# A nanobody against a DUF1844 protein, substitution by substitution

The target was a DUF1844 domain-containing protein from unclassified Candidatus Omnitrophota, possibly a single domain of it.

Target sequence: MEEKKIPDIWDVNFINFINGLGLECLMALGKLENPVTKKKESDLRQARYVIDTLDMLREKTKGNLAEDEQKILDEMLVYLKMLFVEVNQEGKDTTND

Starting nanobody: QVQLVESGGGLVQAGGSLRLSCAASGSLSGINTMGWYRQAPGKQRELVAAIYSPRLLYYADSVKGRFTISRDNAKNTVYLQMNSLKPGDTAVYYCNLRKRSSDGEYDYWGQGTQVTVSS

Computed backbone of the complex, before any changes:
Amino acid sequence: MEEKKIPDIWDVNFINFINGLGLECLMALGKLENPVTKKKESDLRQARYVIDTLDMLREKTKGNLAEDEQKILDEMLVYLKMLFVEVNQEGKDTTND
Amino acid sequence: QVQLVESGGGLVQAGGSLRLSCAASGSLSGINTMGWYRQAPGKQRELVAAIYSPRLLYYADSVKGRFTISRDNAKNTVYLQMNSLKPGDTAVYYCNLRKRSSDGEYDYWGQGTQVTVSS
Repeated sequence: MEEKKIPDIWDVNFINFINGLGLECLMALGKLENPVTKKKESDLRQARYVIDTLDMLREKTKGNLAEDEQKILDEMLVYLKMLFVEVNQEGKDTTND
Repeated sequence: QVQLVESGGGLVQAGGSLRLSCAASGSLSGINTMGWYRQAPGKQRELVAAIYSPRLLYYADSVKGRFTISRDNAKNTVYLQMNSLKPGDTAVYYCNLRKRSSDGEYDYWGQGTQVTVSS
């Protein structure tokens, strides 16, 4: 039994890869505690970098993703960009959370 | 919409090993974290291990160095390798998937698998 073949219509490895980037972005947005440091810190420069990376991946993979892969990536970008705007606005209120 | 099926539990002597598996199926949209919780009789359910990425893992202090969480990307399956088991590890172990999206946060749970460690 071989495990080398990947279905023609989607890439499970792709979905897991972008999920990791999504979690990284949530941590950089201060929305998810880092499980090792136990710290919840915002780094908007890092969050933007991850969002830009996901946007770049969307462009590079255009026309080559399975339907569910495309949907997951698109929805992830909408979600993360919404959170970025929210966190950026909260940061203008100053003071520590 | 997400279904989790645990397997691999059972009875084992102290010092032994078990490997738990959790296969996920259904809609896996959103940003997801998978992990293992356990609940001993009369105690609250506690997080044992979680996988965020291959290089970013969580372990409860009570299991560090003995348990290893891993993921098989091709099968949407998460494993918990449990070594050097102690009677105190006896519990029902539950697989969890926490889904985060613009629609909200949702937890999905398996039905649990019993792990019993005898002296």

The site was largely helical. The target's Gly22, Leu23, Leu26, Met76, Tyr79 and Leu80 formed a hydrophobic patch around the nanobody's Ile31, in CDR1. CDR2 lay against the target's Met27 and the loop bearing Leu32, Pro35 and Lys38, while the target's Asn16 and Asn19 offered hydrogen bonds.

Every structure and binding outcome here was computed, and none was measured. Numbering is sequential along each chain and follows no antibody scheme. Each mutant was made from, and compared with, the incumbent, the best design up to that point.

## CDR1 beside the target's Asn19 and Leu23

Asn32Thr, in CDR1, made the nanobody far less likely to bind, by the model. Asn32 had hydrogen-bonded through its backbone to the target's Asn19, and the mutant could not be placed reliably on the target. A backbone bond need not depend on the side chain, so the cause is uncertain, though a β-branched threonine may have distorted the loop. Asn32 stayed.

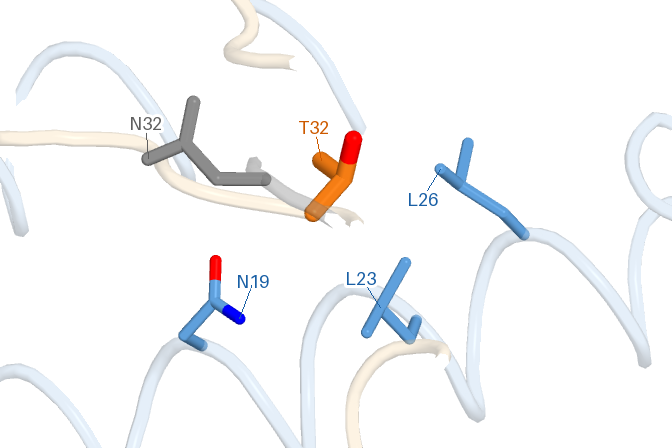
Asn32Thr laid onto the earlier design's pose, with the old side chain gray, the new one orange and the target's Asn19, Leu23 and Leu26 blue. The close-ups each come from a single predicted structure, whose polar contacts are dashed; the text follows the consensus of the predictions, so the two can differ.

One residue along, Thr33Leu gave a mutant the model judged more likely to bind. Threonine had only grazed the target's Leu23, whereas the longer leucine settled against it, plausibly burying more hydrophobic surface. The pose also shifted, bringing the framework's Asp72 near the target's Asp11, a like-charge approach that was apparently tolerable. This mutant became the incumbent.

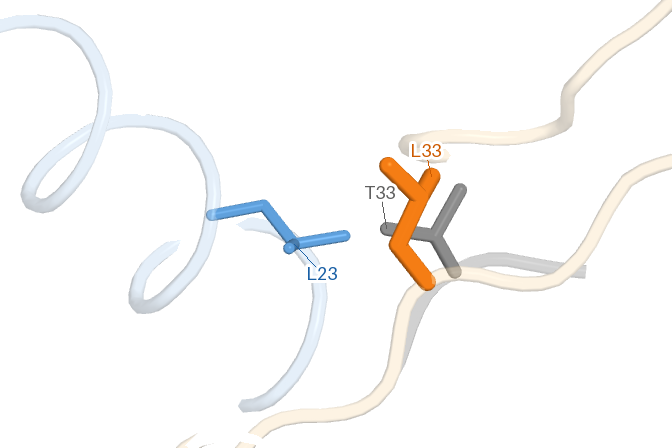
Thr33Leu beside the target's Leu23.

## CDR2 and the target loop around Pro35

With Pro54Phe, in CDR2, predicted binding became far less likely. Proline had rested against the target's Trp10, and the mutant had no trustworthy pose. Proline restricts the backbone and takes little room, so phenylalanine may have loosened the turn or been too bulky. The substitution was dropped.

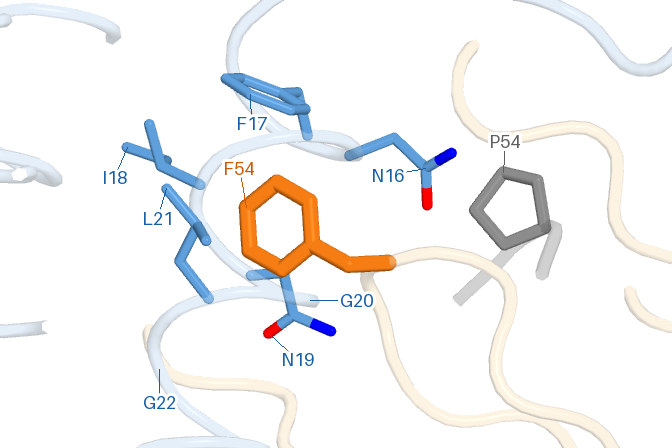
Pro54Phe laid onto the earlier design's pose, with target residues Asn16 through Gly22.

Tyr52Ile, also in CDR2, left the design much less likely to bind in the model. The tyrosine had spanned the target's Leu23, Met27 and Pro35, and with isoleucine no dependable placement emerged. A short, branched side chain probably could not cover the surface that a flat ring did, however hydrophobic it was. Tyr52 was retained.

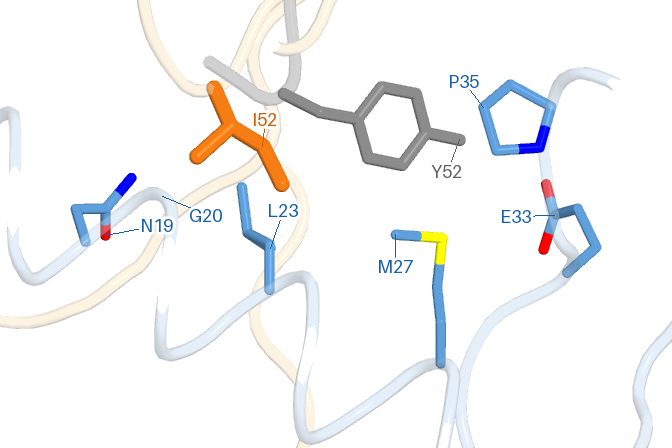
Tyr52Ile laid onto the earlier design's pose, near target residues including Leu23, Met27 and Pro35.

Ser29Tyr + Tyr58Glu, in CDR1 and CDR2 respectively, raised the modelled likelihood of binding. Ser29 had brushed the target's Glu75, and Tyr29 found no consistent partner in this design. Glu58 kept the old tyrosine's contact with the target's Pro35 and added a salt bridge to Lys38. That charge pair is the more obvious explanation, but neither substitution was tested alone. Both were carried forward.

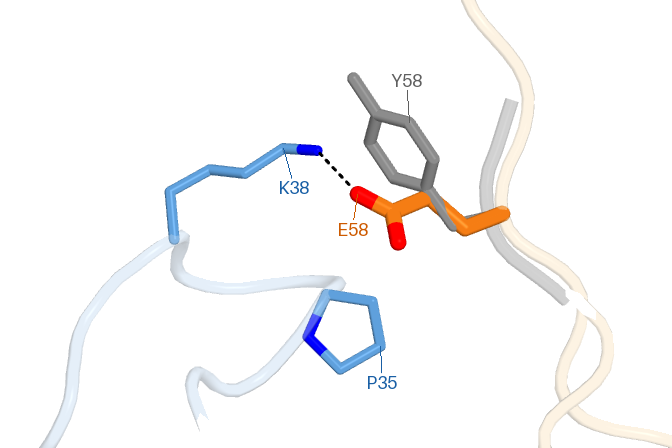
Tyr58Glu with the target's Pro35 and Lys38.

## The patch around the target's Leu26 and Tyr79

In CDR3, Arg100Tyr was more likely to bind, by the model, and became the incumbent. Arginine had lain against the target's Leu26 and Tyr79; tyrosine kept those contacts and also reached Lys31. Elsewhere, the nanobody's Glu105 gained a salt bridge to that lysine, and its Tyr52 met the target's Leu32. A large, uncharged side chain presumably suited a hydrophobic surface bordered by lysine better than another positive charge did.

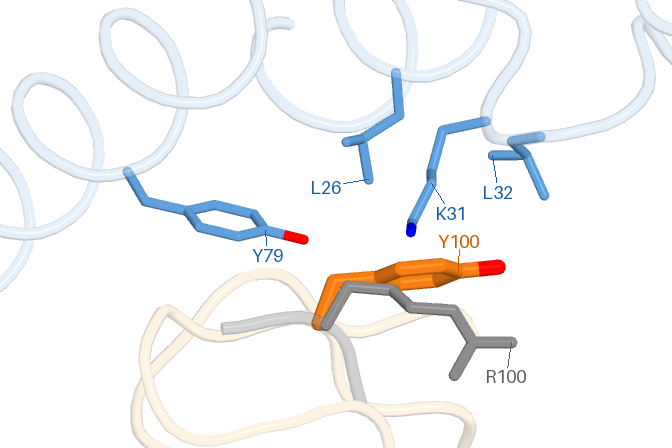
Arg100Tyr among the target's Leu26, Lys31, Leu32 and Tyr79.

The model rated Ile31Leu, in CDR1, less likely to bind. Leucine stayed in the hydrophobic patch but gave up the target's Leu23 and Leu80 while picking up Asn19. In CDR3, Tyr100 lost the target's Lys31 and Ser102 met its Met82. The two isomers differ only in branching, which suggests that the patch was sensitive to shape as well as hydrophobicity. Ile31 stayed.

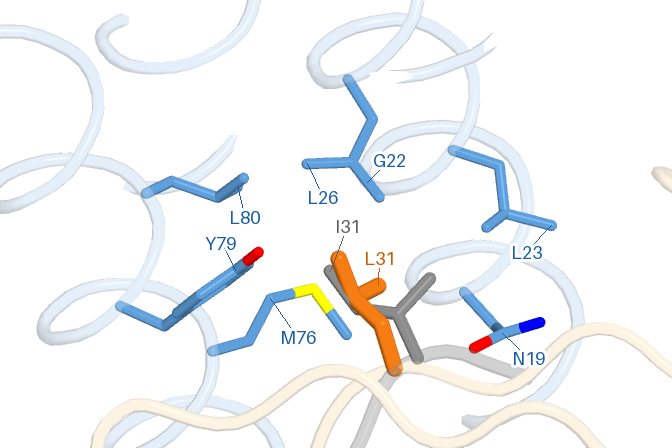
Ile31Leu with target residues including Asn19, Leu23, Leu26, Met76 and Leu80.

Tyr52Phe + Tyr100Val, spanning CDR2 and CDR3, came out far less likely to bind in the prediction. Phe52 preserved the tyrosine's contacts. Val100 still touched the target's Leu26 and Tyr79 but no longer Lys31, and the nanobody's Glu105 lost both its contact and its salt bridge with that lysine. The visible losses clustered around the small valine, although this mutant alone could not apportion the effect. Neither substitution was kept.

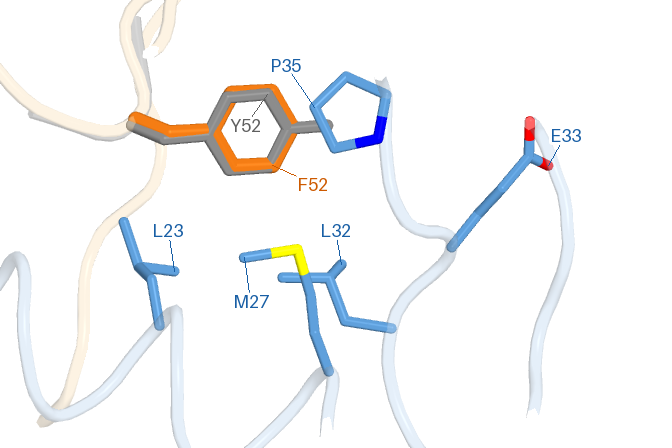
Tyr52Phe with the target's Leu23, Met27, Leu32, Glu33 and Pro35.

Tyr100Leu left the predicted likelihood of binding about unchanged. Leucine held the target's Leu26 and Tyr79 without reaching Lys31, and the nanobody's Tyr52 slipped off the target's Leu32. Apparently position 100 needed neither a ring nor direct contact with the lysine, provided enough nonpolar bulk remained. The incumbent kept its tyrosine.

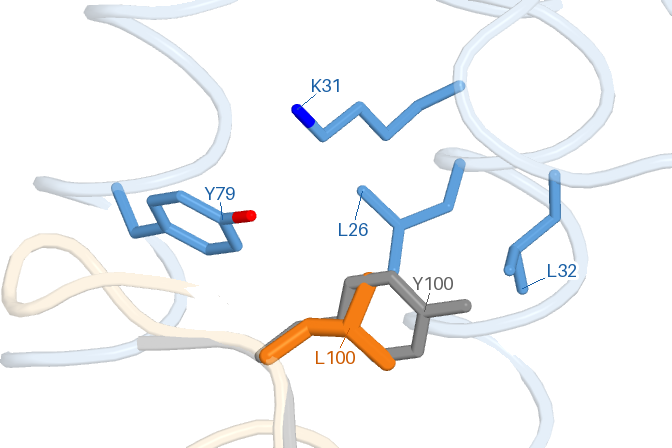
Tyr100Leu beside the target's Leu26, Lys31, Leu32 and Tyr79.

## CDR3 and CDR1 along the helix bearing Glu75

Ser101Arg, in CDR3, made binding more likely according to the model. Serine had only skimmed the target's Tyr79, while arginine reached Glu75 and formed a salt bridge. The nanobody's Tyr29 also came to rest against the target's Lys71. A long, positive side chain seems to have suited this acidic spot on the helix, and Arg101 joined the incumbent.

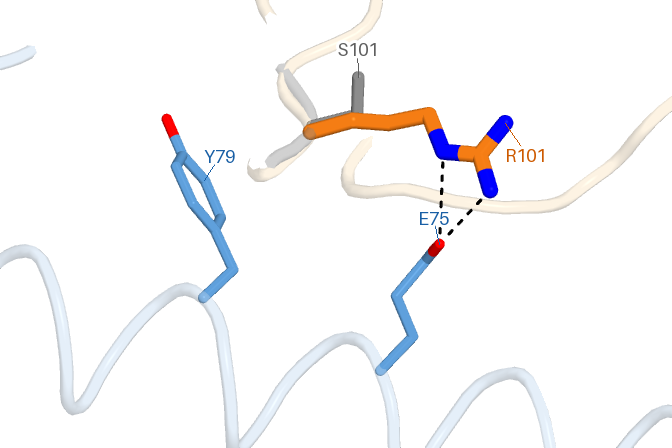
Ser101Arg with the target's Glu75 and Tyr79.

By the model, Tyr100Trp was about as likely to bind as the incumbent. The larger ring kept the target's Leu26 and Tyr79 and exchanged Lys31 for Leu23 and Leu32. Meanwhile the nanobody's Leu56 lost the target's Met27, and its Glu105 lost the salt bridge to Lys31. The gains and losses may have cancelled, and tryptophan was not adopted.

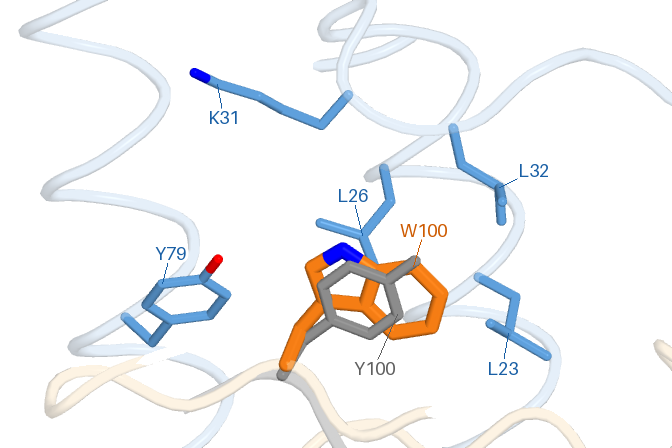
Tyr100Trp among the target's Leu23, Leu26, Lys31, Leu32 and Tyr79.

Tyr100Phe made no appreciable difference to the computed likelihood of binding. Without its hydroxyl, the ring lost the target's Lys31 but still covered Leu26 and Tyr79. As with leucine, this suggested that covering the hydrophobic surface was the position's main job. Tyr100 remained.

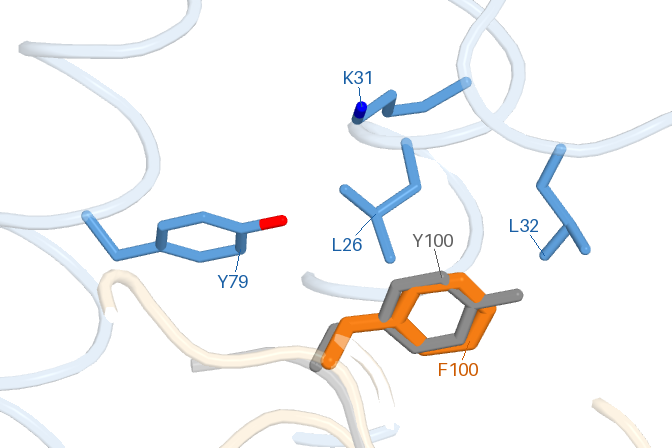
Tyr100Phe with the target's Leu26, Lys31, Leu32 and Tyr79.

Back in CDR1, Tyr29Arg was neither clearly more nor clearly less likely to bind in the model. By now Tyr29 lay along the target's Lys71, Ile72 and Glu75, and arginine replaced that packing with a salt bridge to Glu75. The two ways of engaging the helix appeared roughly equivalent, and the incumbent stood.

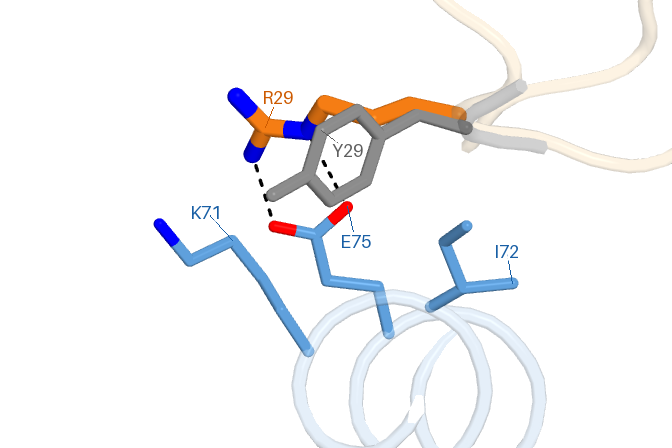
Tyr29Arg beside the target's Lys71, Ile72 and Glu75.

## The hydrophobic centre and its flanks

Ile31Met + Tyr100Gln, in CDR1 and CDR3, sharply lowered the predicted likelihood of binding. Met31 lost the target's Leu23, and Gln100 kept Leu26 but lost Lys31 and Tyr79. The framework's Asn73 also let go of the target's Asn16, hydrogen bond included, and the nanobody's Glu105 lost its salt bridge. A flexible methionine and a polar glutamine could each have loosened the hydrophobic packing, and their shares cannot be separated. Both were discarded.

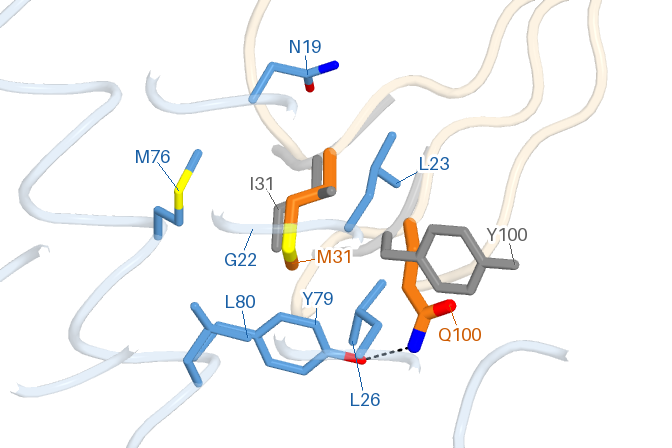
Ile31Met + Tyr100Gln with target residues including Leu23, Leu26, Met76, Tyr79 and Leu80.

The model found Tyr52Arg + Ser102Asp, in CDR2 and CDR3, far less likely to bind. Arg52 kept the target's Pro35 and hydrogen-bonded to the backbone of Glu33, but abandoned Leu23, Met27 and Leu32. Asp102, like serine, scarcely met the target's Tyr79. Several changes looked favorable: the nanobody's Arg55 paired with the target's Glu24, Tyr100 reached the target's Leu32, and Glu58 no longer sat close to the like-charged Glu33. The lost hydrophobic cover at position 52 plausibly outweighed them, though the aspartate may also have contributed. The incumbent was unchanged.

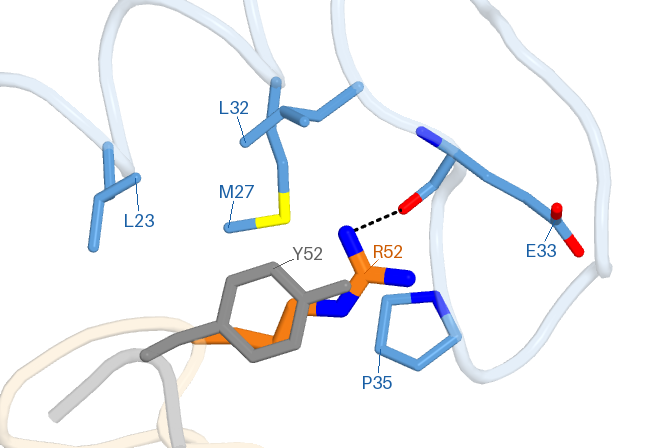
Tyr52Arg among the target's Leu23, Met27, Leu32, Glu33 and Pro35.

With Tyr29Phe, in CDR1, the modelled likelihood of binding held about level. Phenylalanine lay along the target's Lys71, Ile72 and Glu75 just as tyrosine had, so the hydroxyl seemed to add little. Tyr29 stayed.

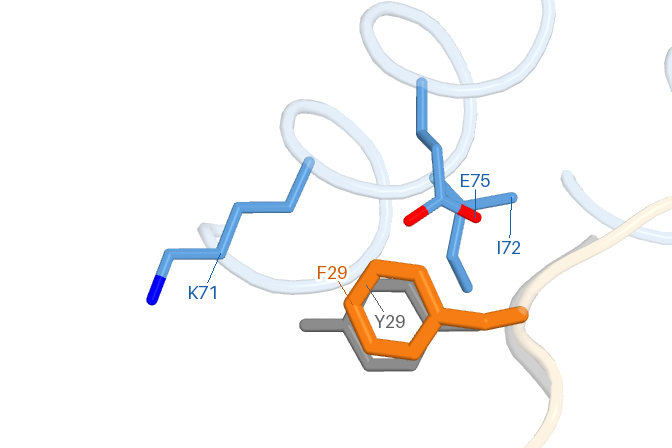
Tyr29Phe with the target's Lys71, Ile72 and Glu75.

Tyr52Phe on its own was about as likely to bind as the incumbent, by the model, and was not adopted. The ring kept the target's Leu23, Met27, Leu32 and Pro35, consistent with a need for an aromatic face with or without the hydroxyl. This pointed to valine as the probable liability in Tyr52Phe + Tyr100Val, although that mutant had been made before Arg101 was added.

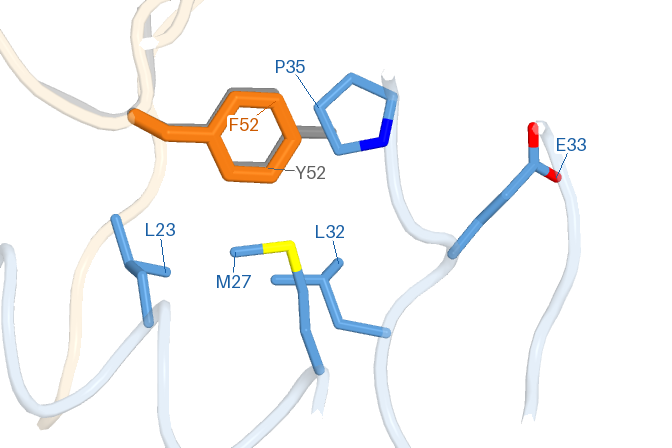
Tyr52Phe beside the target's Leu23, Met27, Leu32, Glu33 and Pro35.

## The whole interface

The best design overall carried Ser29Tyr + Thr33Leu + Tyr58Glu + Arg100Tyr + Ser101Arg. By the model, it was far more likely to bind than the starting nanobody, and its interface was predicted with confidence.

Final nanobody: QVQLVESGGGLVQAGGSLRLSCAASGSLYGINLMGWYRQAPGKQRELVAAIYSPRLLEYADSVKGRFTISRDNAKNTVYLQMNSLKPGDTAVYYCNLRKYRSDGEYDYWGQGTQVTVSS

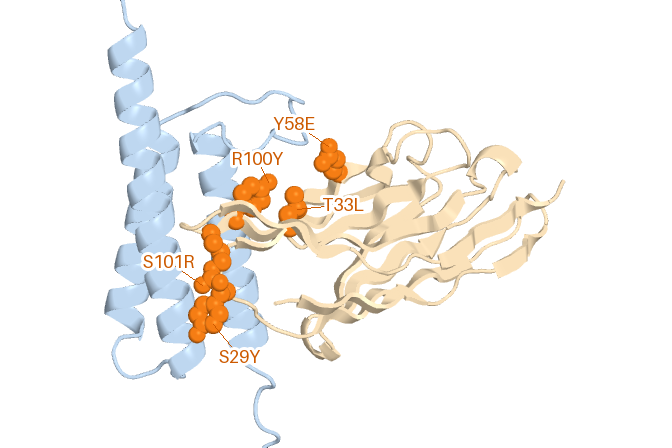
The final complex, with the target pale blue, the nanobody pale orange and the side chains that differ from the start as orange spheres.

The predictions favored a closely fitted hydrophobic centre. On the nanobody, that meant isoleucine at 31 in the helical patch, leucine at 33 against the target's Leu23, and an aromatic ring at 52 across its Leu23, Met27, Leu32 and Pro35. Position 100 did best with a sizeable hydrophobic side chain over the target's Leu26 and Tyr79, with tyrosine, phenylalanine, tryptophan and leucine about equal.

Around that centre they favored complementary charges: Arg101 facing the target's Glu75 and, less certainly, Glu58 facing its Lys38. Position 29 was permissive, accepting tyrosine, phenylalanine or arginine. The predictions argued for keeping Asn32 and Pro54, though each was tested with only one replacement. They argued against reshaping Ile31 or removing the ring at 52 and, on the evidence of paired substitutions, against a small or polar side chain such as valine or glutamine at 100.